# Side-chain preferences of a minibinder against Coq4

The target is the ubiquinone biosynthesis protein Coq4 from Sphingomonadales.

Target sequence: MDDTPYLARGVQMLGTDSSILISSSKYLNDPRLREWVAKIALKKNGSDYPPAAEMYELINILNDMRDYDRLEALLKEERKDNPLLDSWLAEGYCSDYAIDDLKDCAPGTVGGIYYQAATKGSYEVQIVPNFKPQNQWQYYSLRAGQTHDYEHILTGAGFNYIGELLPYWFRLATIDTHIKNKELAGEMNVMGILGTTRYLIRTVLHYPETWGAALKCIEQGISIGRNSDPFWMAKMEDVWNTPLEEARAQLGVRGAVDLDTEAEGEIWSGLKPK

Starting minibinder: MDEELKRKVESAIEYFRRMAKLTGDPELERRMDEVVRKLEEAVDENGPTREAFYEFLREMQRLLR

Computed backbone of the complex, before any changes:
Amino acid sequence: MDDTPYLARGVQMLGTDSSILISSSKYLNDPRLREWVAKIALKKNGSDYPPAAEMYELINILNDMRDYDRLEALLKEERKDNPLLDSWLAEGYCSDYAIDDLKDCAPGTVGGIYYQAATKGSYEVQIVPNFKPQNQWQYYSLRAGQTHDYEHILTGAGFNYIGELLPYWFRLATIDTHIKNKELAGEMNVMGILGTTRYLIRTVLHYPETWGAALKCIEQGISIGRNSDPFWMAKMEDVWNTPLEEARAQLGVRGAVDLDTEAEGEIWSGLKPK
Amino acid sequence: MDEELKRKVESAIEYFRRMAKLTGDPELERRMDEVVRKLEEAVDENGPTREAFYEFLREMQRLLR
Repeated sequence: MDDTPYLARGVQMLGTDSSILISSSKYLNDPRLREWVAKIALKKNGSDYPPAAEMYELINILNDMRDYDRLEALLKEERKDNPLLDSWLAEGYCSDYAIDDLKDCAPGTVGGIYYQAATKGSYEVQIVPNFKPQNQWQYYSLRAGQTHDYEHILTGAGFNYIGELLPYWFRLATIDTHIKNKELAGEMNVMGILGTTRYLIRTVLHYPETWGAALKCIEQGISIGRNSDPFWMAKMEDVWNTPLEEARAQLGVRGAVDLDTEAEGEIWSGLKPK
Repeated sequence: MDEELKRKVESAIEYFRRMAKLTGDPELERRMDEVVRKLEEAVDENGPTREAFYEFLREMQRLLR
């Protein structure tokens, strides 16, 4: 058995005369989050567990640590100078449908594509219950979960592990583009930057043959997020029966090209074919 | 059981129990708790099979979508 302390295994220890592991970020001072970050850096994906399950641990940690009073104040200040966000939060629209409601959407429409993706059963889509938000942060969180799968479709991402990088980097970029207060934008992006770091490390260090496809997803996500309307605020139900290219135009999506990352997603997953 | 797999399962259970309380719908909360309980019953000292965890996710997806 290797008796080397966990943080010293396979790494060069930093020697200083002061406290070594104090971060300027409160999140990175939490020992649970530090352990999570270390695990995603050292760990390779495998056939024994879907990689998406790691996000539940991260979400629980972040939800325990967020300063919700501060977030409320930041959102109130942002609304004063951000009329699109203000209108979106004031309306408070929440989706209320089941996937089966999409079954009659024509092929090639947003709803038809989504129905096919949701019913194939080959990839675990993110699951967010329809809850009744009690504050503005919960509303943002609910809506981000409700639009995520549509963001795959609208930005040209596949429903596979490498394809996830496209909506991740779209979100990181669109939030920075459309949210003026940078502390608020940072809070909105904490989960995304940590989640995507997992991909960056594992593509380059563990699955290098997937990095080219990952890089295309990242480049396209950033470009779409910088150049498009903030369609993460849209009512996606309005485009269910709209052909994809028309829906992109209607929602102000610019620069989307459908990327085929299925093969790379399988490699990155660590799953063995029969 | 891999300790990492066990922590992932426990984290998912905790996440969905927190979300169930947020729904504000007692019948949905009850149905979500039933799906969680099925996963807990499938877990032994070695943890769930991968298939049991995928079935949990599919049942939760069907219930919530």

Nothing here is measured: all structures and effects on binding are computed predictions.

## Helix 1 and the target surface around Y56

Round 1 swaps K8Y and F16W into the binder, and predicted binding strength seems higher than for the starting design. Binder K8 forms a salt bridge with target E54 but lies near the like-charged target K43. Y8 hydrogen-bonds to both, plausibly relieving repulsion, while W16 adds a hydrogen bond to its packing against target Y56. Neither swap can be credited alone, and the pair becomes the template, the design on which further swaps are made.

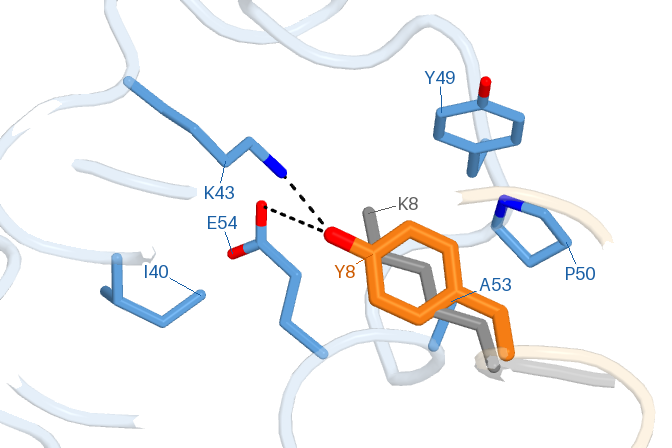
K8Y, with the old side chain gray, the new one orange, and target residues including K43, Y49 and E54 blue. Dashes in these pictures mark polar contacts in a single prediction; the text follows the consensus of the predictions, so the two can differ.

In round 2, the computed verdict on Y8M with L22F is greatly reduced binding. Methionine preserves the packing at position 8 but loses the hydrogen bonds to target K43 and E54, suggesting that the tyrosine hydroxyl matters. F22 trades target F131 for K132 and Q138, and binder W16, M19 and M32 lose contact with target P129.

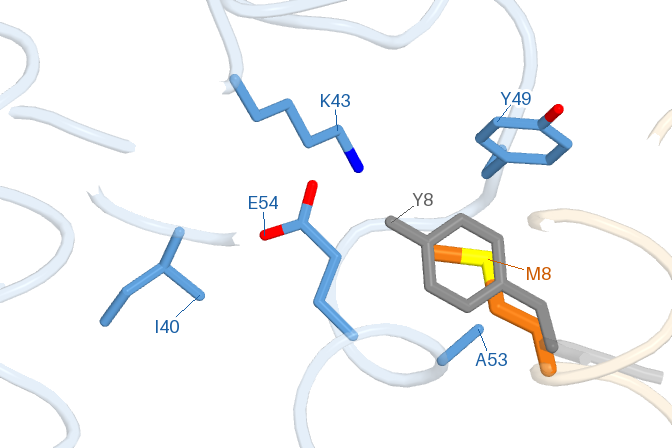
Y8M beside target K43, Y49, A53 and E54.

Round 3 introduces E4Y and L64E, which, per the model, probably lower affinity sharply. The variant cannot be placed reliably on the target, so its contacts are unknown. In the template, E4 forms a salt bridge with target K43 and L64 rests on target P129; removing the first charge or adding one at a nonpolar contact could each be costly.

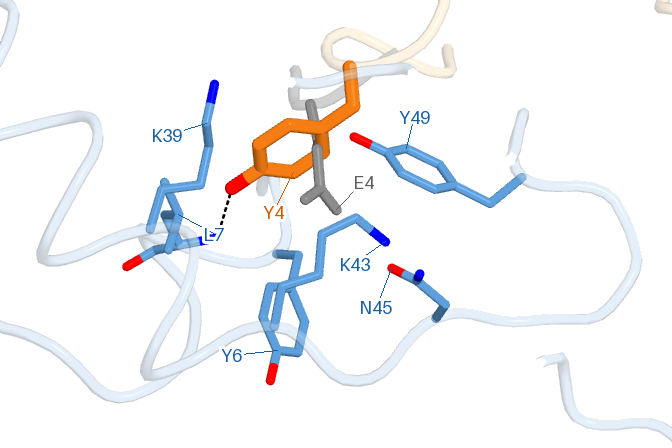
E4Y near target K39, K43 and Y49.

Round 4, S11T with R18T, leaves predicted affinity much diminished versus the template. T11 still lies against target Y56 and E57 but lacks the backbone hydrogen bond to target N60. T18 appears too short to reach the target, and the arginine's salt bridge with target D64 disappears.

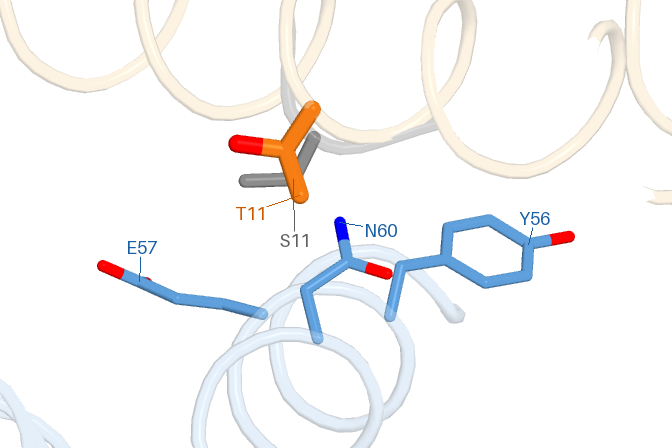
S11T with target Y56, E57 and N60.

## Around the target loop at Y49 and P50

If the binder undergoes T23V and L57I, as in round 5, its complex is expected to form more readily. The contacts explain little: I57 meets target P50 and Y56 as leucine does, and position 23 still only grazes the target loop from P129 to K132. Elsewhere, binder E4 gains a hydrogen bond to target Y49. Both swaps enter the template.

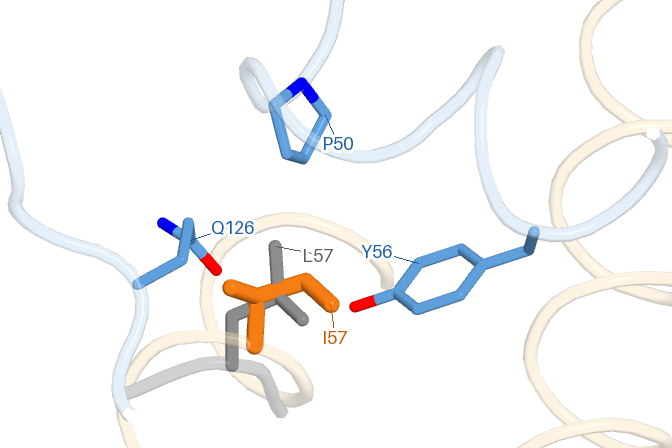
L57I among target P50, Y56 and Q126.

Round 6 pairs E14T with Y54D, and modelled binding seems weaker than for the template. Binder Y54 covers target Y49 and P50 and hydrogen-bonds to that loop's backbone, whereas the short aspartate scarcely reaches it. T14 keeps contact with target N60 and removes a like charge near target D64, but binder R18 loses its salt bridge there.

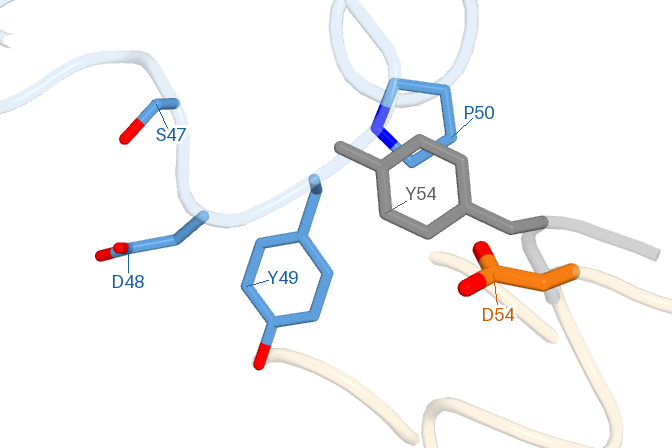
Y54D beside target S47, D48, Y49 and P50.

For round 7, the predicted verdict on L5W and Y15M is a large loss of binding. W5 extends its packing from target Y49 to P50, and M15 still touches target Y56 and I59. However, binder E4 and Y54 lose their hydrogen bonds to target Y49. The bulky tryptophan may disturb this loop, or methionine may substitute poorly for an aromatic ring.

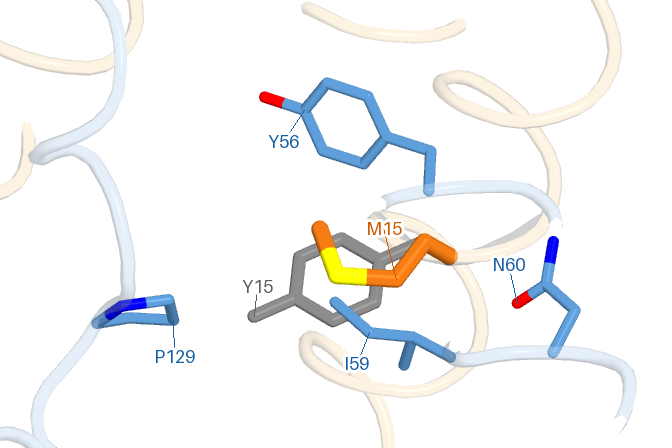
Y15M with target Y56, I59, N60 and P129.

## The binder's C-terminus and the target loop around Q126

Round 8 combines R7D and R65L, which the model suggests lower affinity substantially. Binder R7 forms salt bridges with target E35 and E57; aspartate loses both and brings a negative charge toward these acids. L65 packs against target I99, but gives up the arginine's backbone hydrogen bond to that residue and its salt bridge with target D100.

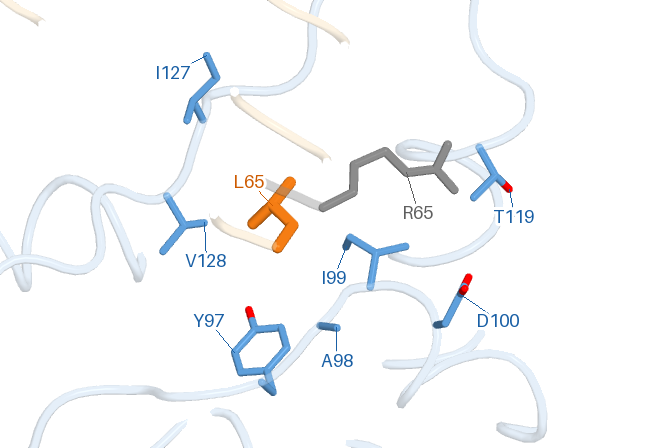
R65L near target A98, I99 and D100.

With V36I and L64I in round 9, computed affinity improves over the template. I64 retains the contact with target P129 and adds target Q126, so its branched shape may fit this loop better. Position 36 has no stable target contact before or after, and any contribution presumably comes from within the binder. The template takes on both swaps.

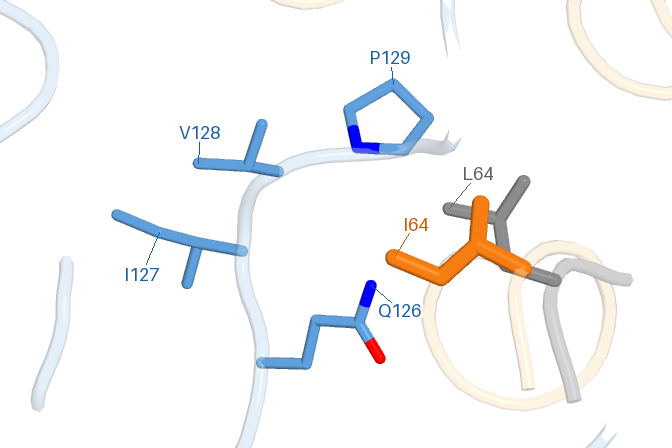
L64I beside target Q126, I127, V128 and P129.

When round 10 applies M19Q and Q61F, the complex is predicted to form far less readily. The polar Q19 loses methionine's contact with target P129. F61 still lies against target Q126, but its ring cannot hydrogen-bond to that residue's backbone as glutamine does. Binder W16 and I64 also let go of target I127 and Q126, respectively.

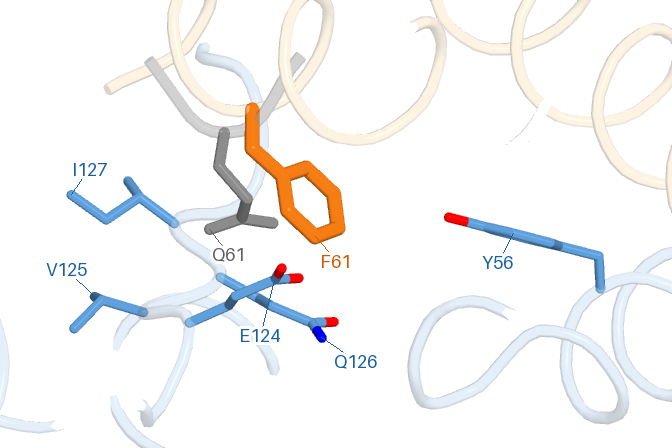
Q61F with target E124, V125, Q126 and I127.

Round 11 pairs Q61F with S11A, and predicted binding strength seems lower than for the template. A11 reproduces the serine's contacts, including the backbone hydrogen bond to target N60, which casts suspicion on F61. The ring spreads across target E124, Q126 and I127, apparently without compensating for glutamine's missing hydrogen bond.

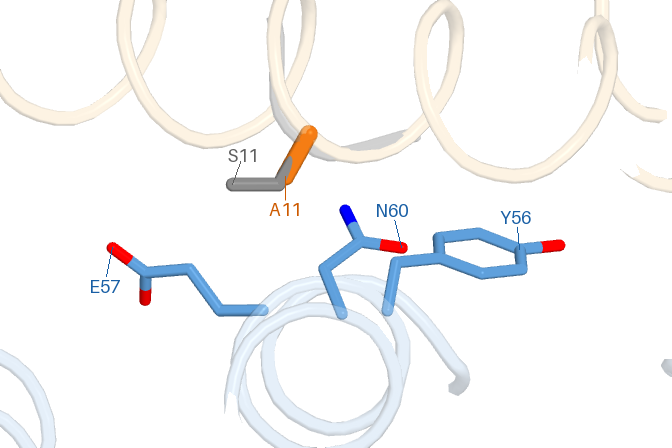
S11A beside target Y56, E57 and N60.

In round 12, the modelled verdict on G24E with Q61F is reduced binding. E24 gains a salt bridge with target K132, but F61 again forfeits the bond to target Q126, and binder Y15 and W16 lose their contacts with target I127. Setbacks with different partners implicate Q61F, although it is never tested alone.

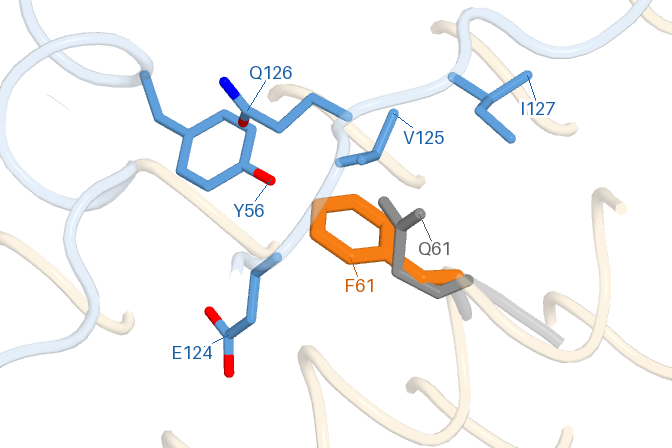
Q61F near target Y56, E124, Q126 and I127.

## Between target Y56 and P129

Round 13 makes Y15I and F53W, which, according to the model, probably weaken affinity severely. No dependable arrangement of the complex emerges, so any explanation is tentative. In the template, Y15 lies on target Y56 and I59 and hydrogen-bonds to the backbone of target I127, a bond isoleucine's side chain cannot make. Tryptophan may be too large where binder F53 meets target P50 and A53.

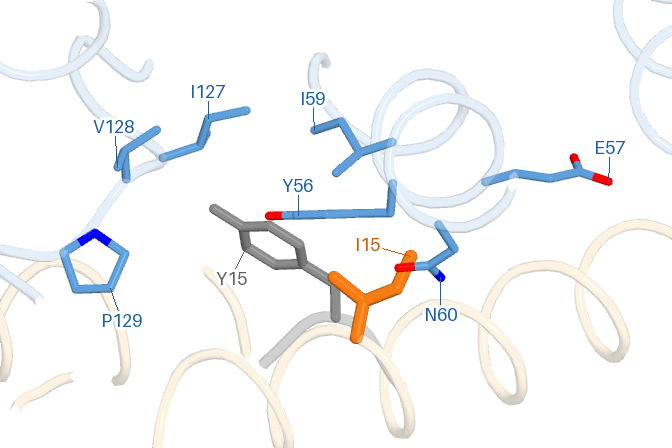
Y15I, with the variant laid onto the template's pose, among target Y56, I59, I127 and P129.

After M19Y and I64M in round 14, expected affinity stands far below the template's. Y19 adds a hydrogen bond to the backbone of target P129 and packs against target F131. Yet M64 loses target Q126, binder W16 loses target I127, and binder Q61 and R65 lose their hydrogen bonds to the target backbone. Local gains seem to come at the expense of the surrounding fit.

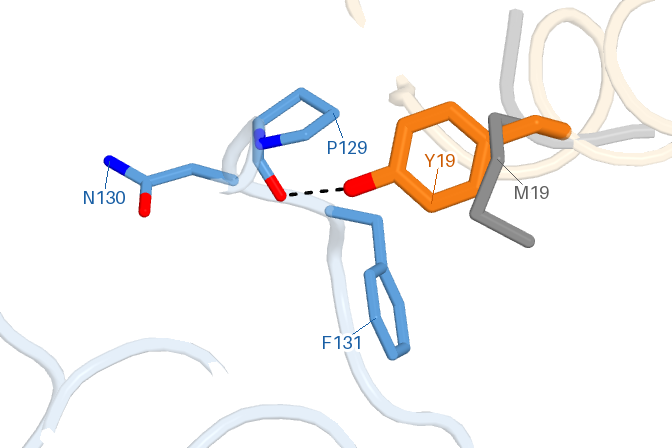
M19Y beside target P129, N130 and F131.

With E14I and Q61E in round 15, the complex is expected to form less readily. I14 maintains contact with target N60. E61, although shaped like glutamine, loses both the packing and the hydrogen bond at target Q126. Its carboxylate cannot donate a hydrogen bond and may be repelled by target E124.

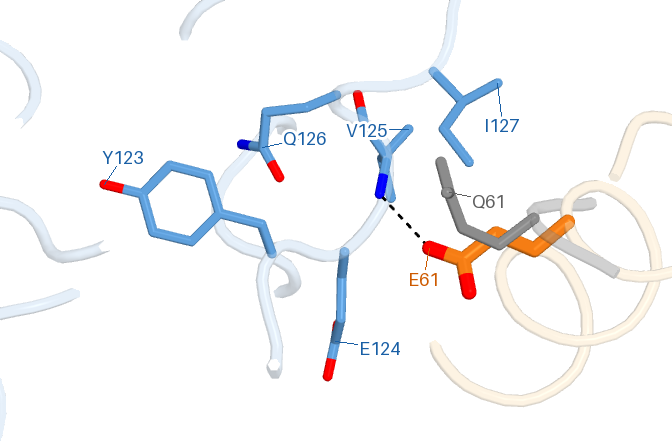
Q61E with target Y123, E124, V125 and Q126.

Round 16 tests A12V and I57V, and computed binding seems much weaker than for the template. The shorter V57 no longer reaches target P50 or Y56. V12 still touches target Y56, but its neighbour S11 no longer does, so the added bulk may wedge the surfaces apart.

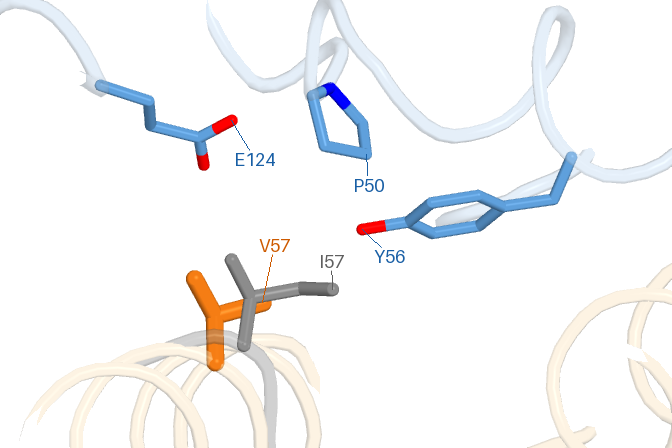
I57V among target P50, Y56 and E124.

## The interface as a whole

The best design is the template from round 9, carrying K8Y, F16W, T23V, V36I, L57I and L64I. It is predicted to bind far better than the starting design, with a confidently modelled interface.

Final sequence: MDEELKRYVESAIEYWRRMAKLVGDPELERRMDEVIRKLEEAVDENGPTREAFYEFIREMQRLIR

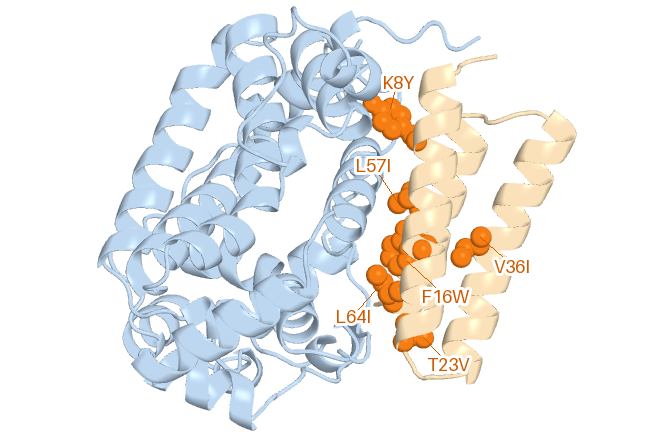
The final complex, with the target pale blue, the binder pale orange, and side chains that differ from the start as orange spheres.

Because swaps always come in pairs, preferences at single positions are inferences. On helix 1, the predictions favor aromatic residues that also hydrogen-bond: Y8 between target K43 and Y49, and Y15 and W16 spanning target Y56 and I127, with small residues at binder positions 11 and 12. On helix 3, they favor F53, Y54 and I57 around target P50. The target loop from Q126 to P129 appears best served by the binder's neutral amide Q61 and nonpolar M19 and I64.

At the edges, the predictions favor keeping binder E4, R7 and R18 opposite target K43, E35 and D64, and binder R65 beside target I99. They disfavor removing those charges, enlarging binder L5, A12 or F53, shortening binder I57, placing acids at binder positions 54, 61 or 64, and trading a hydrogen bond to the target backbone for extra packing.